# A nanobody interface with an actinomycete NTP pyrophosphatase

The target is an NTP pyrophosphatase, a non-canonical NTP hydrolase from Actinomycetes. Its site is mostly helical, with a short connecting loop, and mixes hydrophobic and charged side chains.

Target sequence: MDIEELSERLEKISVRYGELLDFERDADWFLLKLQEELGELTQAYLQHTGRARTKGQTAEQIRDTLHQEFADVFCQLLLLARQHNVDLPGEIERKWLVREV

The binder is a nanobody (VHH) with the binding loops CDR1, CDR2 and CDR3.

Starting sequence: EVQLVESGGGVVQPGGSLRLSCAASGFLFRNAVMYWYRQAAGIERELIAAISSKGKSDYVDSVKGRFTISRDNSENTMYLQMNSLRAEDTGLYYCARDNKESTIGGFSFGHLSWGQGTLVTVSS

Structure prediction before any mutation:
Amino acid sequence: MDIEELSERLEKISVRYGELLDFERDADWFLLKLQEELGELTQAYLQHTGRARTKGQTAEQIRDTLHQEFADVFCQLLLLARQHNVDLPGEIERKWLVREV
Amino acid sequence: EVQLVESGGGVVQPGGSLRLSCAASGFLFRNAVMYWYRQAAGIERELIAAISSKGKSDYVDSVKGRFTISRDNSENTMYLQMNSLRAEDTGLYYCARDNKESTIGGFSFGHLSWGQGTLVTVSS
């Protein structure tokens, strides 16, 4: 599944849940939501590295939470980029992949 | 500790009615979005209804007009009124609450907390 297909599927899910909950996804929400998800990833990382309370979770539960927070951050980033019509593969090509040997 | 306890299930004939309850504790119920899911044998749990903290409800098409979700924040209890029951409504009914809240508004997807479920059997 490519990034563009994934982005479209995530948008459909996000629109459906906004409608279900009568919540308007305004322009600022996408950025603020990404920041919130990044904060949650940070907390999971600190728990994983032993720098924050585990709150009774096992090491396996902490690792699973960390992995899931990566997904949340990535999905919300894709939604934000979509709102700005960003061609993520193209930008990655221009800045990163041109450095491949 | 989050606890969700469903009750009110039973055996009923087609066309009958049941009212399910979900008693909640261990979280701030009045601020939570609450869900009803059901699971028929051999099938994954499916969302059937949701109610926002402000009382807005929504339903999947198969139950619209027959089921009504409601909440009583003073008793930390959610309800599902099921009318005009059909054989395909048979299953285990779960209330659910997402353990992840959004502080900036909208929705987050975390892990759902579940009760043990209450069995609804619609048979003639």

Every structure here is a computed model, and every outcome is a prediction rather than a measurement. Residues are numbered sequentially along each chain, not by an antibody scheme. Each design is made from, and compared with, the template: the best design so far, initially the starting sequence.

## CDR2 and the middle of CDR3

Design 1. Would p.Asp58Ala with p.Gly106Leu help or hurt the predicted interaction with the target?

Result: Hurt. In the template, Asp58 in CDR2 rests against target Leu20, while Gly106 in CDR3 grazes target Leu21, Phe23 and Trp29. The variant cannot be placed reliably on the target, so its contacts are unknown. Either substitution could be responsible, and neither is kept.

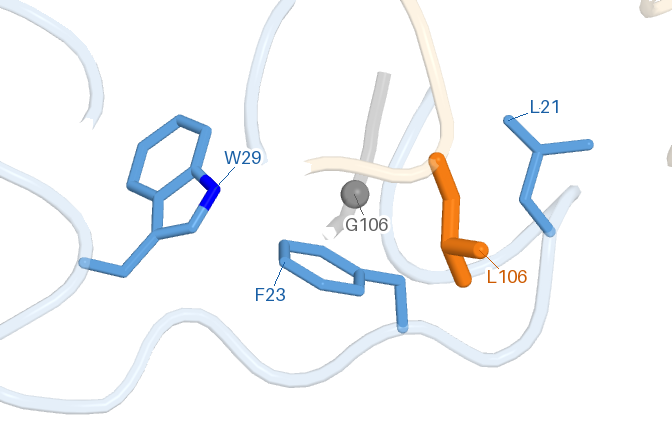
The p.Gly106Leu substitution, with the old residue in gray, the new side chain in orange, and target Leu21, Phe23 and Trp29 in blue. These views use one predicted model apiece and draw its polar contacts as dashes; the discussion ignores those that don't recur across predictions.

Design 2. Do p.Gly105Ser and p.Ser108Gly, both in CDR3, compromise recognition of the target?

Result: No, predicted recognition is essentially unaffected. Binder Ser105 preserves the backbone hydrogen bond to target Trp29 and adds a hydrogen bond to target Glu36, while Gly108 gives up serine's bond to target Lys33. Elsewhere, binder Phe107 gains packing and binder Lys100 loses some salt bridges. Gains and losses may cancel, and the template stays.

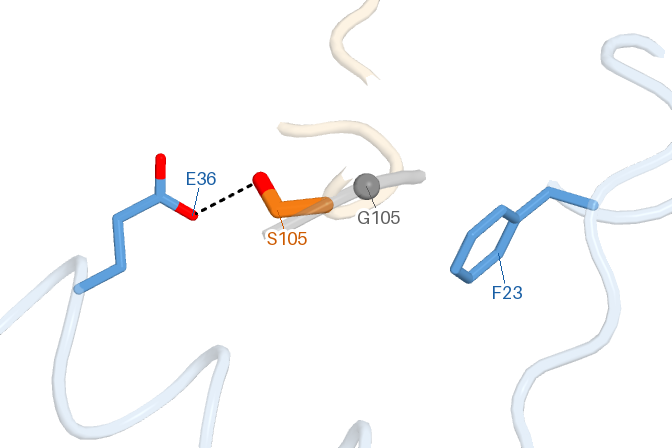
The p.Gly105Ser substitution with target Phe23 and Glu36.

Design 3. What does p.Lys56Phe, in CDR2, do to the nanobody's binding?

Result: It leaves predicted binding about the same. Lysine lies against target Asp22 and forms a salt bridge with it; phenylalanine keeps the contact without the charge pairing. That bridge therefore seems to contribute little. The template retains lysine.

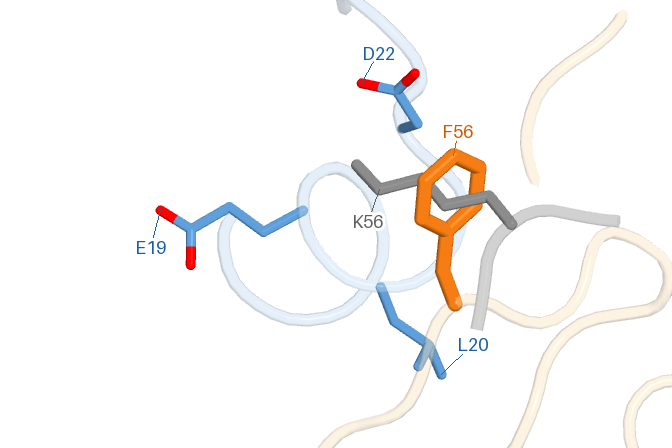
The p.Lys56Phe substitution with target Glu19, Leu20 and Asp22.

## CDR3 and the target's acidic patch

Design 4. Would p.Lys100Arg help or hurt the modeled interaction?

Result: Neither, really. Lysine forms salt bridges with target Glu37, Glu40, Glu69 and Asp72. Arginine keeps those to Glu40 and Glu69 and also packs against Glu40. Both side chains are positively charged, which plausibly suits this acidic patch despite the different pairings. Lysine stays.

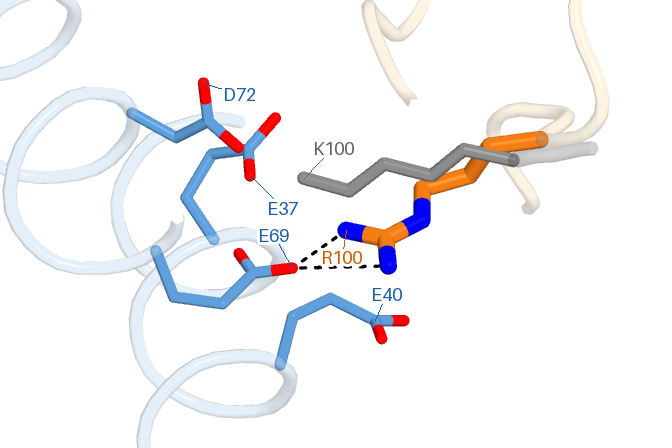
The p.Lys100Arg substitution with target Glu37, Glu40, Glu69 and Asp72.

Design 5. Does p.Ile104Val compromise recognition of the target?

Result: No, computed recognition hardly changes. Isoleucine contacts target Trp29, Leu32, Lys33 and Glu36. Valine, a carbon smaller, reaches only Lys33 and Glu36, and makes a backbone hydrogen bond to the latter, while binder Thr103 loses a bond to that glutamate. Isoleucine's extra reach appears dispensable, but the template is unchanged.

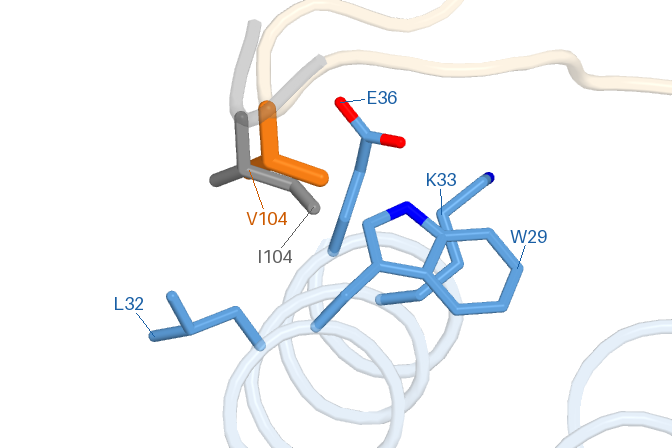
The p.Ile104Val substitution with target Trp29, Leu32, Lys33 and Glu36.

Design 6. What does p.Glu101Asp do to binding?

Result: It leaves predicted binding much as it was. Glutamate only brushes target Glu40, and the shorter aspartate has no lasting contact with the target. With the charge preserved, there is probably little to lose. The substitution is not carried forward.

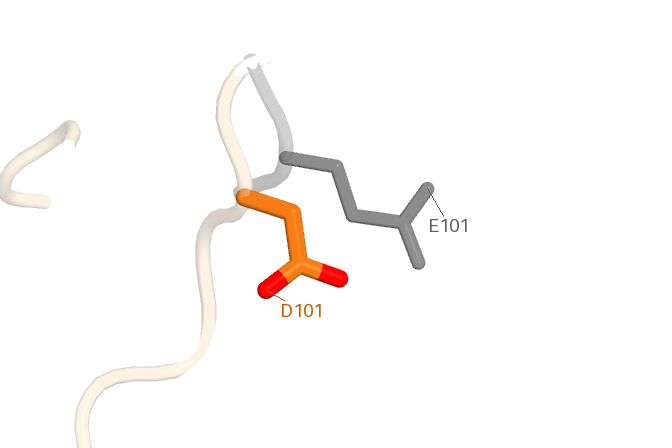
The p.Glu101Asp substitution, with no target residue near enough to draw.

## Around target Tyr17 and Trp29

Design 7. Would p.Phe109Ser, in CDR3, help or hurt the predicted interaction?

Result: Hurt. The phenylalanine ring sits against target Ile13 and Tyr17, which lie a helical turn apart. With serine, no dependable bound arrangement emerges. A small polar side chain presumably cannot cover this hydrophobic surface, suggesting that the ring anchors the loop. Phenylalanine stays.

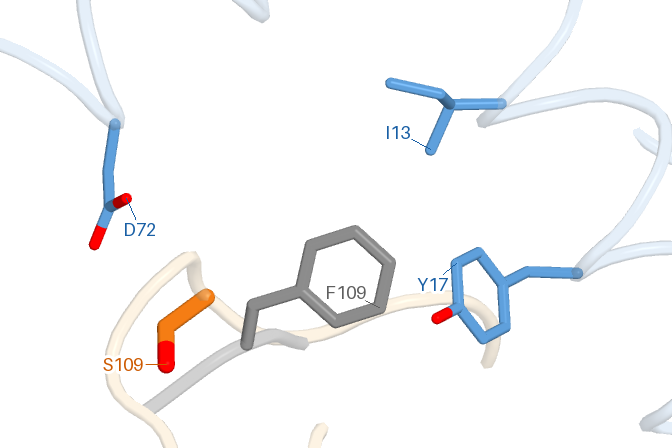
The p.Phe109Ser substitution with target Ile13, Tyr17 and Asp72.

Design 8. Do p.Ser102Asp and p.Phe109Trp, both in CDR3, compromise recognition?

Result: Yes, predicted recognition is compromised. In the template, Ser102 hydrogen bonds to target Glu36 and Phe109 covers target Ile13 and Tyr17; the variant's placement is uncertain. Aspartate might repel the glutamate, or tryptophan might be too bulky, but this design cannot separate the two. Both are dropped.

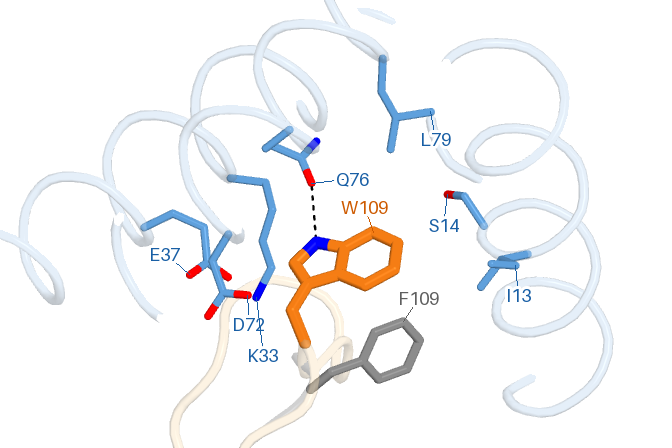
The p.Phe109Trp substitution among target residues including Ile13, Ser14, Lys33 and Glu37.

Design 9. What does p.Phe107Asp, in CDR3, do to binding?

Result: It leaves predicted binding roughly unchanged. Phenylalanine spreads over target Ser14, Tyr17, Gly18, Leu21 and Trp29. Aspartate retains only the Tyr17 packing and adds a backbone hydrogen bond to target Lys33, as neighboring hydrogen bonds rearrange. The contacts do not explain why losing so much packing is tolerated: a well-connected residue is not necessarily an essential one. The template keeps phenylalanine.

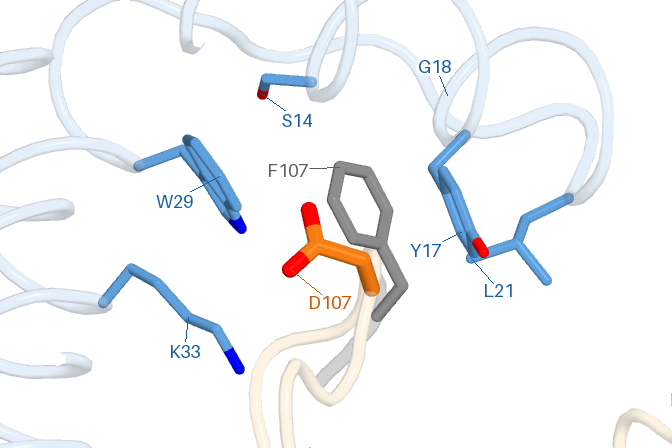
The p.Phe107Asp substitution with target Ser14, Tyr17, Gly18, Leu21, Trp29 and Lys33.

Design 10. Would p.Gly105Phe, in CDR3, help or hurt the computed interaction?

Result: Help. Glycine offers a backbone hydrogen bond to target Trp29. Phenylalanine preserves it and lays its ring against target Leu32 and Glu36. Among other shifts, binder Tyr35 gains a hydrogen bond to target Tyr17, and binder Ile104 leaves target Trp29. Burying more nonpolar surface is the likely benefit, consistent with the lack of gain when design 2 places a small serine here. This design becomes the template.

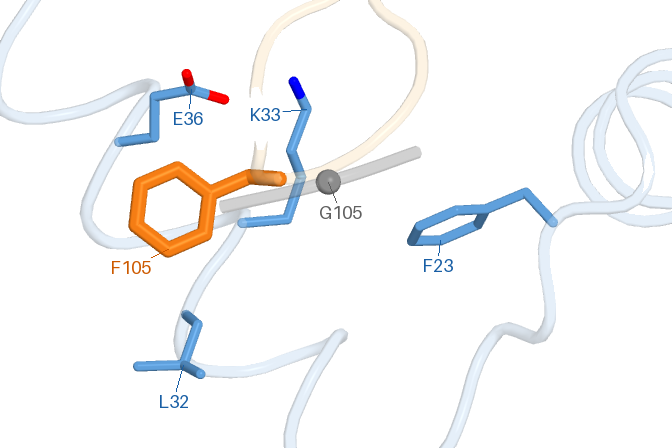
The p.Gly105Phe substitution with target Phe23, Leu32, Lys33 and Glu36.

Design 11. Do p.Asp58Ser in CDR2 and p.Phe109Trp in CDR3 compromise recognition?

Result: Yes, predicted recognition is severely compromised. In the current template, Asp58 packs against target Arg16 and forms a salt bridge with it, while Phe109 still meets target Ile13 and Tyr17. The variant yields no trustworthy complex. Both designs containing Trp109 fare poorly, which casts suspicion on the larger ring, but each carries another substitution. Neither change is kept.

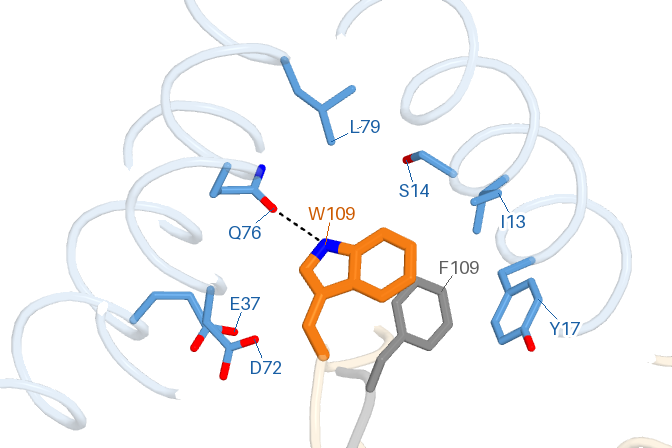
The p.Phe109Trp substitution among target residues including Ile13, Ser14, Tyr17 and Glu37.

## The loops facing target Gln68, Glu36 and Tyr17

Design 12. What does p.His111Arg, near the end of CDR3, do to binding?

Result: It enhances predicted binding. Histidine and arginine both lie against target Gln68, so the contacts do not explain the gain. A longer, positive side chain may suit a surface that includes target Asp64, although no salt bridge is seen. Arg111 joins Phe105 in the template.

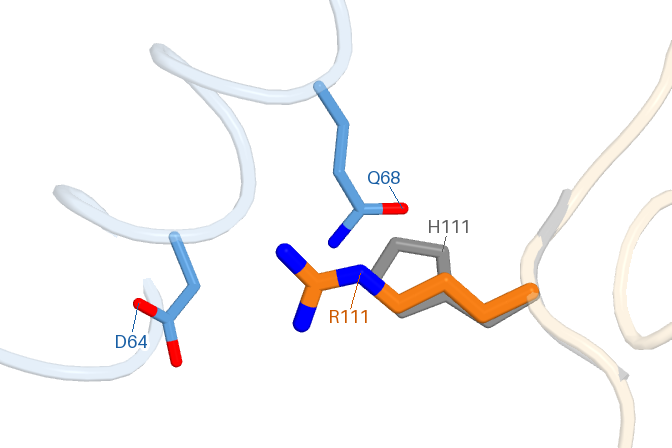
The p.His111Arg substitution with target Asp64 and Gln68.

Design 13. Would p.Gly106Leu alone, in CDR3, help or hurt the predicted interaction?

Result: Hurt. Glycine lightly touches target Phe23, Trp29 and Lys33, whereas leucine leans on target Glu36. Binder Tyr35 loses its packing and hydrogen bond with target Tyr17, and binder Thr103 loses its bond to target Glu36. Glycine's small size and flexible backbone may permit a loop shape that leucine disturbs, which would also fit design 1. Glycine stays.

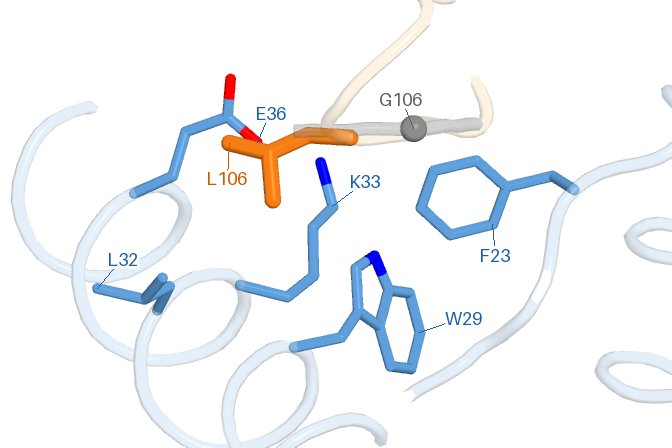
The p.Gly106Leu substitution with target Phe23, Trp29, Leu32, Lys33 and Glu36.

Design 14. Do p.Val33Leu in CDR1 and p.Arg111Tyr in CDR3 compromise recognition?

Result: No, predicted recognition improves. Valine scarcely reaches target Leu20 and Leu21, while the longer leucine settles against target Tyr17. Tyrosine takes over arginine's packing with target Gln68. Binder Ile104 and Phe105 gain backbone hydrogen bonds to target Glu36, although binder Tyr35 loses its hydrogen bond to target Tyr17. Closer packing may account for the improvement, but neither substitution can be credited alone. Both enter the template.

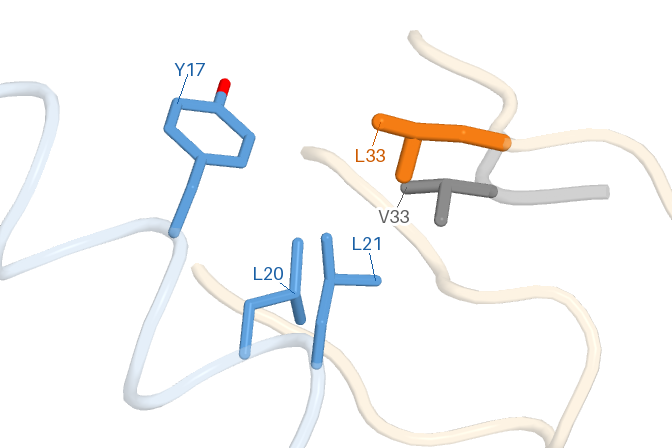
The p.Val33Leu substitution with target Tyr17, Leu20 and Leu21.

Design 15. What does p.Tyr111Asp, in CDR3, do to binding?

Result: It impairs predicted binding. Aspartate replaces tyrosine's packing against target Gln68 with a hydrogen bond, and binder Thr103 and Phe105 each lose an interaction with target Lys33. Histidine, arginine and tyrosine all offer more packing surface, and aspartate's negative charge may also be unwelcome near target Asp64. Tyrosine stays.

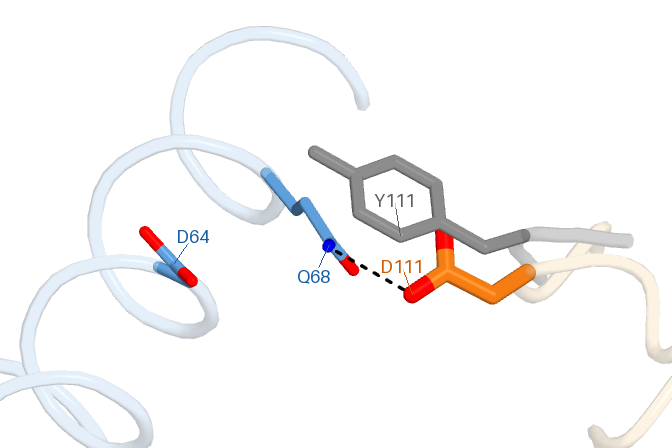
The p.Tyr111Asp substitution with target Asp64 and Gln68.

Design 16. Would p.Asp58Ile, in CDR2, help or hurt the modeled interaction?

Result: Hurt. Aspartate both packs and pairs its charge with target Arg16. Isoleucine touches target Arg16, Tyr17 and Leu20 but cannot form a salt bridge. Broader nonpolar contact apparently fails to replace the carboxylate, a reading compatible with the alanine and serine variants in designs 1 and 11. Aspartate stays.

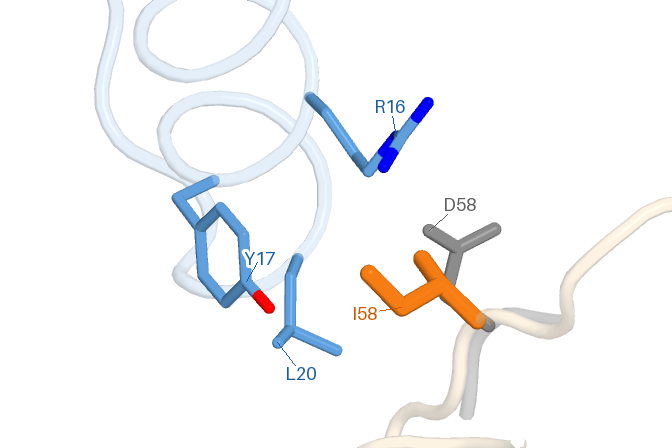
The p.Asp58Ile substitution with target Arg16, Tyr17 and Leu20.

## The interface as a whole

The best overall is design 14, which differs from the start by p.Val33Leu, p.Gly105Phe and p.His111Tyr. It is predicted to bind far better than the starting nanobody, and its interface is modeled with confidence.

Final sequence: EVQLVESGGGVVQPGGSLRLSCAASGFLFRNALMYWYRQAAGIERELIAAISSKGKSDYVDSVKGRFTISRDNSENTMYLQMNSLRAEDTGLYYCARDNKESTIFGFSFGYLSWGQGTLVTVSS

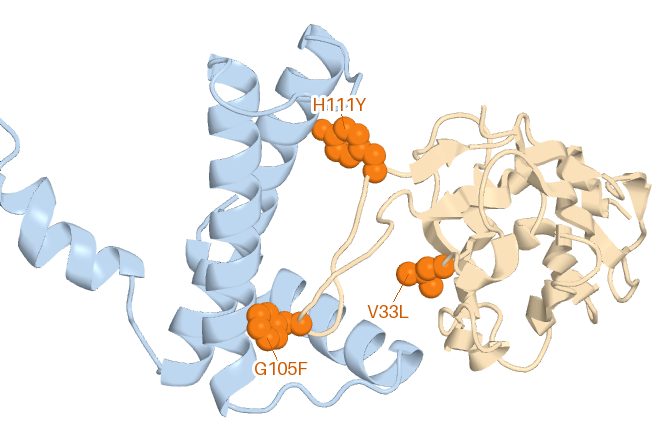
The whole final complex, with the target in pale blue, the binder in pale orange, and side chains that differ from the start as orange spheres.

The predictions favor a binder that lays CDR3 aromatic rings against the target's helices: Phe109 on target Ile13 and Tyr17, and Phe105 along target Leu32, Lys33 and Glu36. They also favor aspartate at binder position 58, opposite target Arg16, and a large side chain such as arginine or tyrosine at position 111, against target Gln68. Binder Leu33 joins binder Tyr35 against target Tyr17, though its benefit is seen only together with the binder's Tyr111.

Binder positions 56, 100, 101, 104 and 107 tolerate the replacements tried, even where a salt bridge or broad packing disappears. The predictions argue against serine at binder position 109, leucine in place of glycine at 106, aspartate at 111 and removal of the acid at 58. Tryptophan at 109 also warrants caution, although it is never tested alone.